# Reading a minibinder's interface with a TlpA reductase

A tyrosine stands out on one strand of the target, a TlpA family protein disulfide reductase from Flavobacteriaceae. A 67-residue minibinder pairs its own first strand with that one and rests a phenylalanine and an arginine against the tyrosine.

Target sequence: MKNILILFLSFGLFVHGQKKQDSIEYDIEKLKEQHGLVHFMKDQATDFNVKMINGDTIKLSDLKGKVVLLNFWATWCGPCLAEFKEIPEKILKPFNNDNFFFLSISRGEREGKVKRMMSKLKESGIEFNVGIDPKKEIWNMYATKYIPKNFVIDKNGIIRYIYSGYSEESVNILANEIKKLLAE

Starting binder: MKIKFVRIFLDDDDRIFVELVFRKSKGGKKRRVYLFEPADKNGKGRLRLISESDVDDDDDDDDDDEQ

In silico complex, binder last:
């Protein structure tokens, strides 16, 4: 089986002689707009309180010292649910320690709807706590469109990786980046 | 073009990369990697295409999105 991720790591060396178009300008704001981002790389993650379906309230800044995977999803999002199938084995099990926190938040949905979906997913072995954001107040601090959306936040509260969408390899890539940040 | 996955990340030298996996209208998936080249202190710059490759995967990709 070929490792496509290795090919991506080598591409930087491959570009040495490539010509560019001088007439095309691009900026971070246009990049953020195209990818539905309010936050960007190296930003301090904006603090918030989130109500979890188990009854807890979590304040993001209380998680300083941990690597945080901040995940936004919704019950109607097929790719989000596909991602969730991989989370227990690839994220929760390997990083079940004091230095990592998975903070999943359903955006724009009422608590009852989110609880019913999580109860259904439990039947398939998918069980973890999630937050609710029925008015998208937390979502709007971070993004404007496209789910699933993942922000990997380091131990100092800095956004280090941003992922949008889901593909066959995406959760493996997330796991590798979390592992790197845990080792810092 | 239909975007399946976007990753934004840093290398060891804090250079900003954007990786896209997308499906062309003629079928096949493609992967592009761009380097963000800053031009000034205000976040201005450009994305330079540094690689493009084919992805040999026939996954069904017409799930909904929140758009």
């Amino acid at each position: 089986m070929k490792n496509i991720l290795i090919l991506f790591l080598s591409f930087g060396l491959f570009v040495h002689g490539q010509k560019k178009q001088d007439s095309i300008e691009y900026d971070i704001e246009k990049l953020k707009e195209q990818h539905g981002l309010v936050h960007f790389m190296k930003d301090q993650a904006t603090d918030f309180n989130v109500k979890m379906i188990n009854g807890d309230t979590i304040k993001l800044s209380d998680l300083k010292g941990k690597v945080v995977l901040l995940n936004f999803w919704a019950t109607w999002c097929g790719p989000c649910l596909a991602e969730f199938k991989e989370i227990p084995e690839k994220i929760l099990k390997p990083f079940n320690n004091d230095n990592f926190f998975f903070l999943s938040i359903s955006r724009g949905e009422r608590e009852g709807k989110v609880k019913r979906m999580m109860s259904k997913l439990k039947e398939s072995g998918i069980e973890f706590n999630v937050g609710i954001d029925p008015k998208k107040e937390i979502w709007n601090m971070y993004a404007t469109k496209y789910i699933p959306k993942n922000f990997v936040i380091d131990k100092n509260g800095i956004i280090r990786y941003i992922y949008s969408g889901y593909s066959e390899e995406s959760v493996n890539i997330l796991a590798n980046e979390i592992k790197k940040l845990l080792a810092e | 073009m239909k975007i399946k996955f976007v990753r934004i990340f840093l290398d060891d030298d804090d250079r900003i990369f954007v990786e896209l996996v997308f499906r062309k209208s003629k079928g096949g998936k493609k992967r592009r990697v761009y380097l963000f080249e800053p031009a000034d202190k205000n976040g201005k710059g450009r994305l330079r295409l540094i690689s493009e490759s084919d992805v040999d995967d026939d996954d069904d990709d017409d799930d909904d999105d929140e758009q």

The structures and binding changes described here are a computational model's predictions, not observations. Each candidate makes substitutions in the running best, initially the starting binder.

## The paired strands and their surroundings

Candidate 1 alters three binder residues without steady target contacts. How is the thermodynamic favourability of binding affected by Ile3Leu/Leu20Arg/Glu66Asp?

Result: It is predicted to go up, making this the running best. The binder shifts, and its Arg20 grazes target Gln34 and His35, too little to explain the gain.

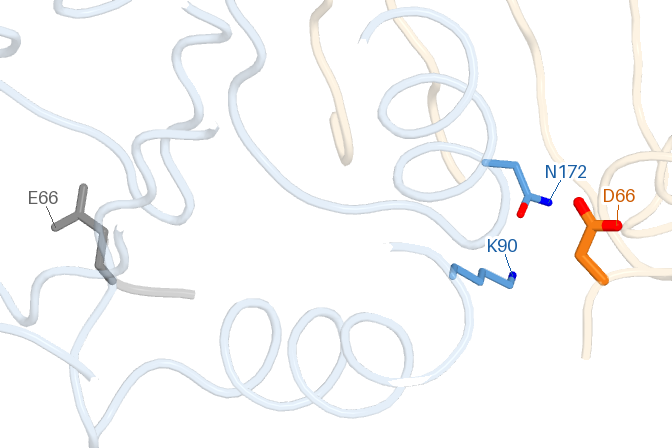
Glu66Asp near target Lys90 and Asn172, with the old binder overlaid on the new pose (old side chain gray, new orange, target residues blue). Each close-up shows one of several predicted models, with close polar atoms joined by dashes; a bond that most other predictions lack is treated as absent in the text.

Binder Phe9 rests against target Tyr161. If we swap in candidate 2, Phe9Leu, does the binder hold on any differently?

Result: Yes, its predicted hold is far weaker. Leucine still meets Tyr161, but the binder moves and its Lys4 loses a backbone hydrogen bond to target Tyr166. A flat aromatic ring probably seats better against Tyr161.

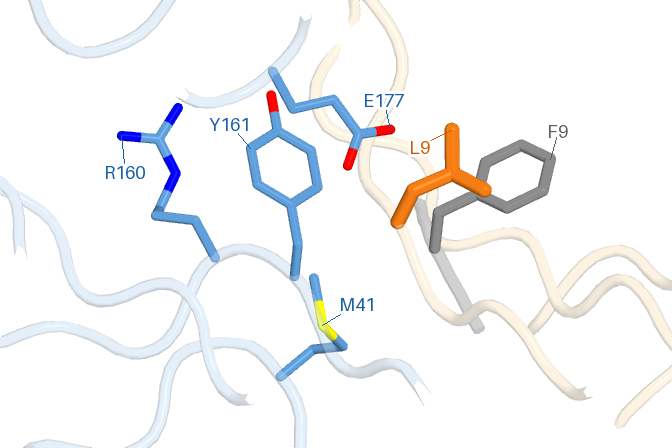
Phe9Leu with target Met41, Arg160, Tyr161 and Glu177.

Binder Lys4 and Val6 pair with the backbone of target Tyr166 and Ser164. Val6 also touches target His35, Val18 touches target Leu31, and Asp64 has no steady partner. What does candidate 3, Lys4Arg/Val6Tyr/Val18Pro/Asp64His, do to the interaction?

Result: It greatly loosens the predicted interaction, leaving no reliable placement. Proline lacks the amide hydrogen used in strand pairing and may disrupt the binder's second strand, though it is not tested alone.

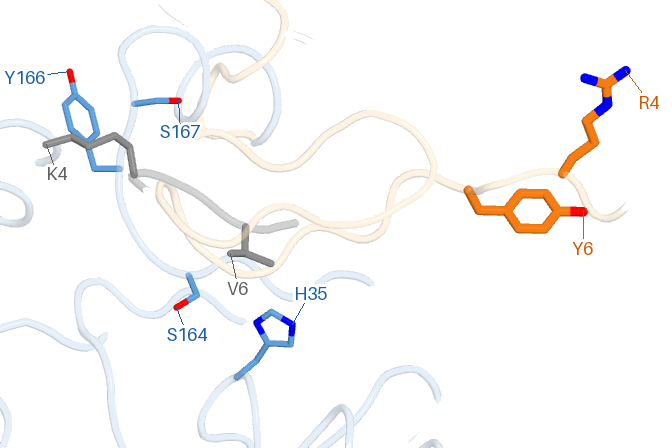
Val6Tyr and Lys4Arg, overlaid on the earlier pose, near target His35, Ser164 and Tyr166.

Binder Asp14 forms a salt bridge with target Lys42, Pro38 grazes target Ile24, and Asp63 and Gln67 lack steady contacts. How does candidate 4, Asp14Trp/Pro38Val/Asp63Gly/Gln67Arg, affect the favourability of binding?

Result: It drops sharply in the prediction, and the binder's position becomes uncertain. Losing the charge pair or proline's rigidity could contribute.

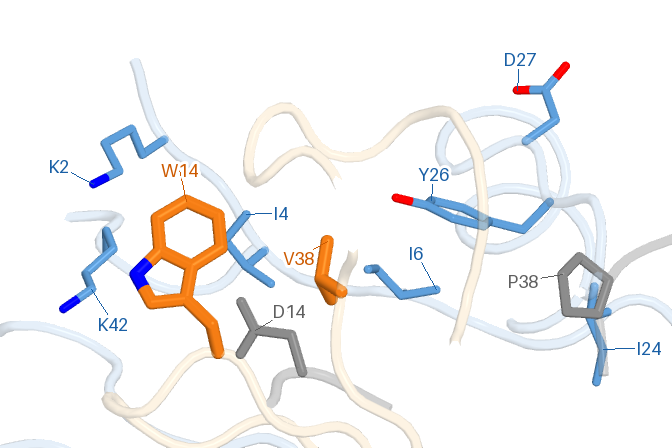
Asp14Trp and Pro38Val with target Ile24, Tyr26 and Lys42.

Binder Phe5 touches target Tyr163, Tyr166 and Ser170, while Arg7 touches target Tyr163 and Ile173 and pairs with Glu177. Binder Phe9 meets target Tyr161, and Asp62 is unengaged. Does candidate 5, Phe5Leu/Arg7Leu/Phe9His/Asp62Glu, hold on any differently?

Result: Yes, it is predicted to lose much of its hold. In a shifted pose, binder Leu5 and His9 still reach the target, but Leu7 keeps only Tyr163. Shrinking three side chains on one face probably covers the target's tyrosines less well.

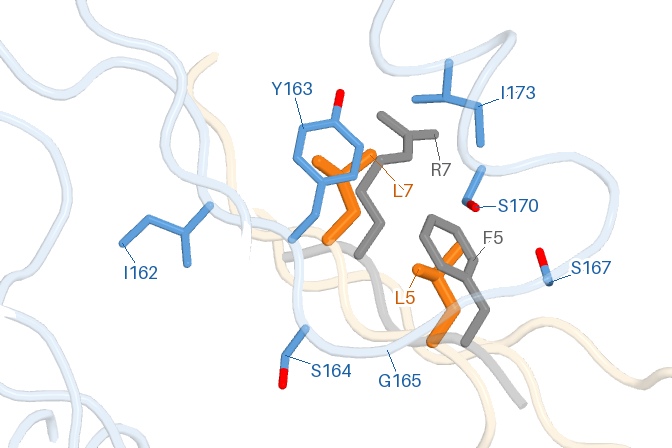
Phe5Leu and Arg7Leu with target Tyr163, Ser167, Ser170 and Ile173.

Binder Ile8 touches target His35, Phe40 and Met41 and pairs with the Ile162 backbone. Binder Arg7 and Asp14 make their salt bridges, and Asp63 is free. What does candidate 6, Arg7Val/Ile8Leu/Asp14Arg/Asp63Glu, do to the interaction?

Result: The modelled interaction loosens greatly, with no dependable arrangement. Neither original salt bridge can form, and Arg14 may repel target Lys42, but the individual effects cannot be separated.

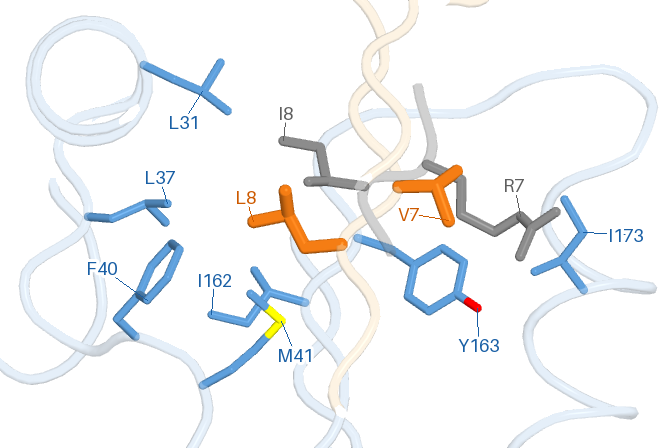
Ile8Leu and Arg7Val with target Phe40, Met41, Ile162 and Tyr163.

Binder Glu19 only brushes target Ile173. How is the favourability of binding affected by candidate 7, Glu19Gly?

Result: It is computed to fall steeply, and the binder cannot be placed with confidence. So faint a contact hardly explains this; flexible glycine may instead destabilise the second strand.

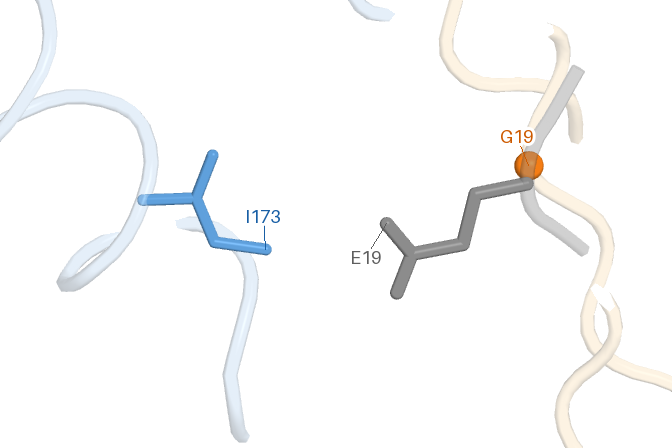
Glu19Gly beside target Ile173.

Binder Ile8 still sits against target His35, Phe40 and Met41. If we swap in candidate 8, Ile8Leu alone, does the hold change?

Result: Yes, the binder is predicted to hold on better and becomes the running best. Leu8 leaves His35, keeps its other contacts and adds packing with target Leu31, Leu37 and Ile162. Branching farther from the backbone apparently fits this hydrophobic pocket better, a benefit hidden among candidate 6's other substitutions.

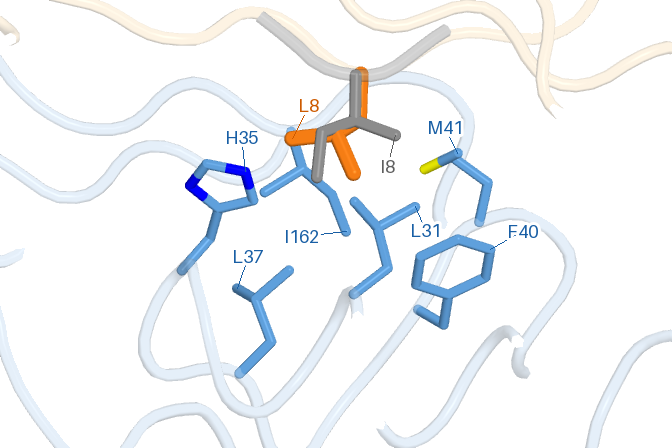
Ile8Leu among target Leu31, His35, Leu37, Phe40, Met41 and Ile162.

## The sheet's two faces and the acidic tail

Binder Phe5 lies against target Tyr163, Tyr166 and Ser170, and Phe36 against target Asp27 and Ile28. The binder's Asp64 and Asp66 lack steady partners. What does candidate 9, Phe5Arg/Phe36Leu/Asp64Gln/Asp66Ala, do to the interaction?

Result: It tightens the predicted interaction and becomes the running best. In a shifted pose, Arg5 touches target Tyr163 and Ser167, Leu36 meets target Tyr26 and Phe40, Gln64 pairs backbones with target Ile147, and Ala66 reaches target Trp76. Binder Arg7 loses its salt bridge but gains target Tyr161. A less acidic tail may settle more easily, though no single substitution can take the credit.

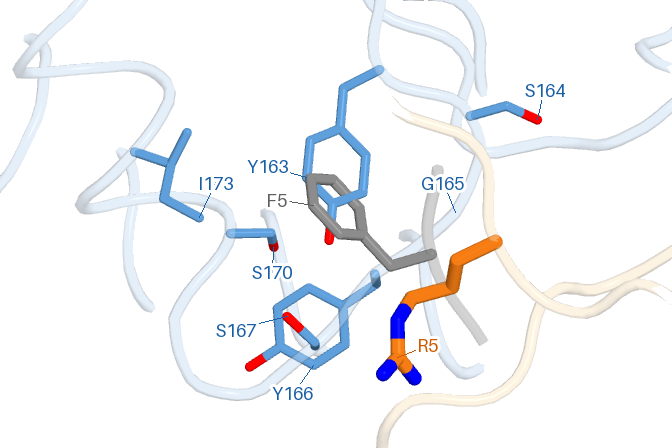
Phe5Arg with target Tyr163, Tyr166, Ser167 and Ser170.

Binder Arg5 and Arg7 share target Tyr163, Val6 touches target His35, and Leu8 occupies the pocket. How does candidate 10, Arg5Phe/Val6Thr/Arg7Phe/Leu8Phe, affect the favourability of binding?

Result: It goes down in the model. Phe8 adds target His35 and Leu37, while binder Arg20 loses a hydrogen bond to His35. The larger ring may crowd the pocket; more contact need not mean better fit.

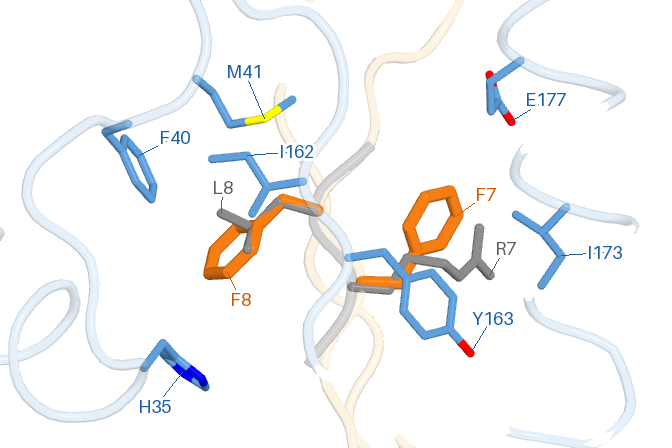
Leu8Phe and Arg7Phe with target His35, Phe40, Tyr163 and Glu177.

Binder Asp65 skims target Trp76, Lys145 and Tyr146. Does candidate 11, Asp65Gln, hold on any differently?

Result: Not really; predicted binding is about the same, so the running best stays. Gln65 skims the same residues plus target Arg107, suggesting that this charge matters little.

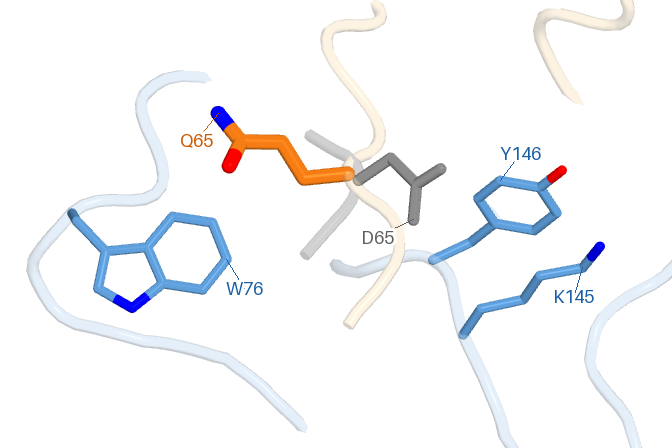
Asp65Gln near target Trp76, Lys145 and Tyr146.

Binder Leu8 contacts target Phe40, Met41 and Ile162, Leu36 contacts target Tyr26 and Phe40, and Ala66 contacts target Trp76. What does candidate 12, Leu8Tyr/Leu36Glu/Ala66Phe, do to the interaction?

Result: It is predicted to loosen it severely. Tyr8 hydrogen-bonds to target His35, but the binder shifts, Glu36 and Phe66 leave the old partners, and binder Glu37 and Ala39 lose hydrogen bonds to target Tyr26. A carboxylate plausibly suits that aromatic patch poorly.

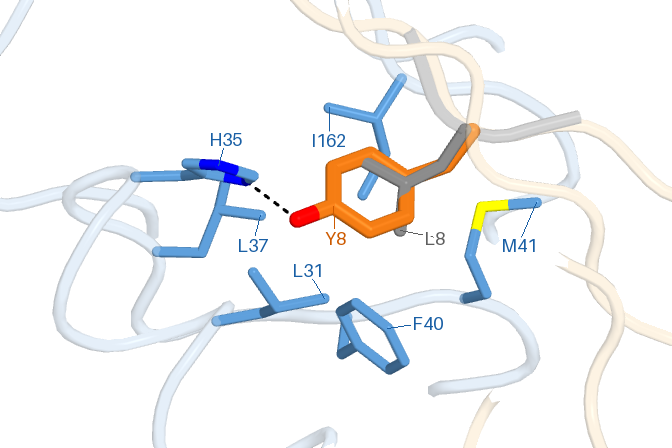
Leu8Tyr among target His35, Leu37, Phe40, Met41 and Ile162.

## The loops and the rim

Binder Leu10 touches target Met41 and Arg160, and Pro38 grazes target Tyr26. Binder Asp61 meets target Ser167 and hydrogen-bonds to the Glu168 backbone. How does candidate 13, Leu10Ala/Pro38Glu/Asp61Lys, affect the favourability of binding?

Result: Predicted favourability plunges, and no trustworthy pose emerges. Alanine offers less hydrophobic surface and lysine cannot accept aspartate's hydrogen bond; either could contribute.

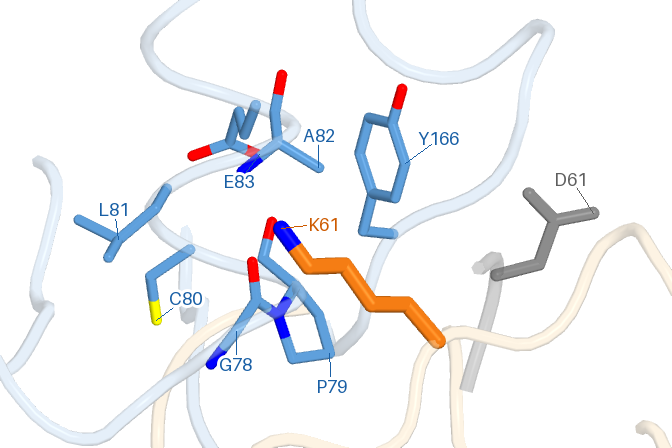
Asp61Lys, overlaid on the earlier pose, near target Pro79, Glu83 and Tyr166.

Binder Gly45 pairs backbones with target Tyr26, Asp61 bonds to target Glu168, and Pro38 and Asp65 make their glancing contacts. Does candidate 14, Pro38Phe/Gly45Tyr/Asp61Ile/Asp65Val, hold on any differently?

Result: Yes, its computed hold is much poorer and its placement unclear. Bulky rings may distort the binder around target Tyr26, and isoleucine cannot replace Asp61's side-chain hydrogen bond.

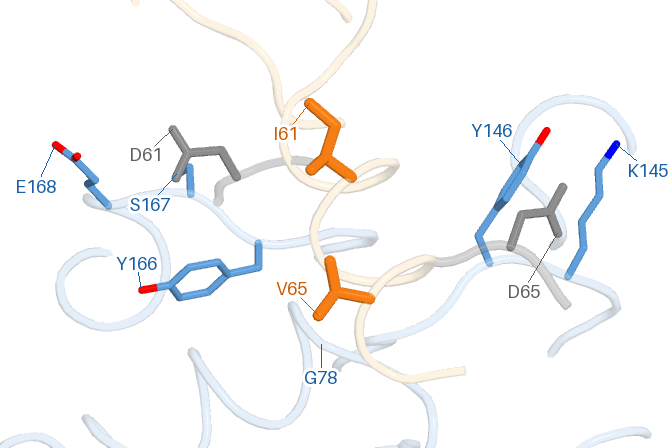
Asp65Val and Asp61Ile, overlaid on the earlier pose, near target Lys145, Tyr146, Ser167 and Glu168.

Binder Glu37 hydrogen-bonds through its backbone to target Tyr26. What does candidate 15, Glu37Met, do to the interaction?

Result: It loosens the modelled interaction. Met37 has no lasting contact, binder Ala39 releases Tyr26, and binder Asp14 loses its salt bridge. Glutamate may help shape the loop so that its backbone can reach the target.

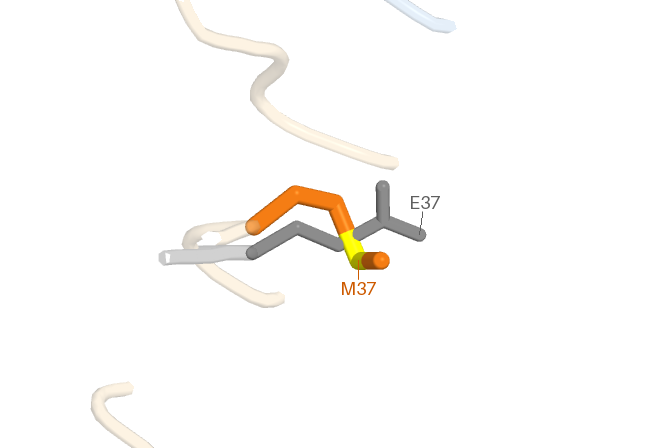
Glu37Met, with no target residue close enough to draw.

Binder Arg5 touches target Tyr163 and Ser167, Leu10 touches target Met41 and Arg160, and Arg20 hydrogen-bonds to target His35. How does candidate 16, Arg5Lys/Leu10Met/Arg20Tyr, affect the favourability of binding?

Result: It is expected to go down. Lys5 bonds instead to target Tyr166's backbone, Met10 adds target Lys42, and Tyr20 merely leans on His35. Losing that hydrogen bond, binder Asp14's salt bridge and binder Ala66's contact may outweigh the gains.

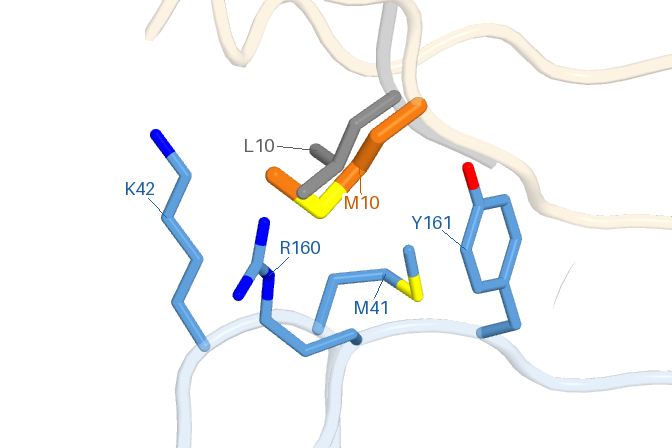
Leu10Met with target Met41, Lys42, Arg160 and Tyr161.

Binder Arg20 bonds to target His35, Asp63 brushes the target around Pro79 and Tyr146, and Gln64 pairs with target Ile147. Does candidate 17, Arg20Ile/Asp63Ala/Gln64Asp, hold on any differently?

Result: Yes, its predicted hold weakens. Ala63 takes over the Ile147 bond, Asp64 meets Tyr146, and Ile20 moves to target Tyr26. The shift costs binder Leu36, Glu37 and Ala39 interactions with Tyr26, which may explain the decline.

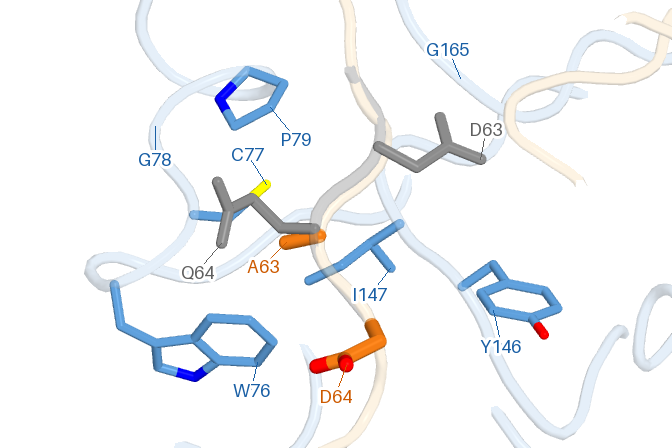
Asp63Ala and Gln64Asp with target Trp76, Cys77, Tyr146 and Ile147.

## The whole interface

Candidate 9, carrying forward candidates 1 and 8, is the overall best and is predicted to bind far better than the start. Its net substitutions are Ile3Leu/Phe5Arg/Ile8Leu/Leu20Arg/Phe36Leu/Asp64Gln/Glu66Ala.

Final binder: MKLKRVRLFLDDDDRIFVERVFRKSKGGKKRRVYLLEPADKNGKGRLRLISESDVDDDDDDDDQDAQ

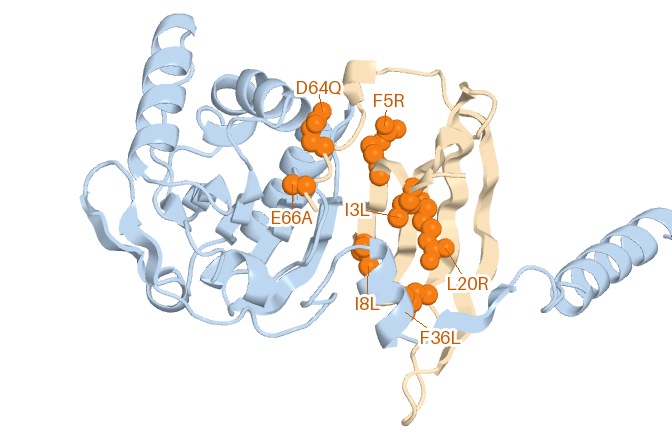
The final complex, target pale blue and binder pale orange, with side chains that differ from the start as orange spheres.

The predictions favour a binder strand paired with target Ile162 and Ser164, with Leu8 in the hydrophobic pocket and Phe9 against target Tyr161. Single substitutions support both choices, along with keeping binder Glu19 in the second strand and Glu37 in the loop by target Tyr26.

Grouped substitutions suggest, less firmly, long arginines at binder positions 5 and 7 over target Tyr163, hydrogen-bonding Arg20 by target His35, acidic Asp14 by target Lys42, and hydrophobic leucines at 10 and 36. The favoured binder also runs its fourth strand along target Asp22 to Tyr26 and attaches its tail through Asp61, Gln64 and a small Ala66.

The predictions argue against glycine or proline in the second strand and, tentatively, against aromatic rings at binder position 8, a negative charge at 36, and replacing the aspartates at 14 and 61.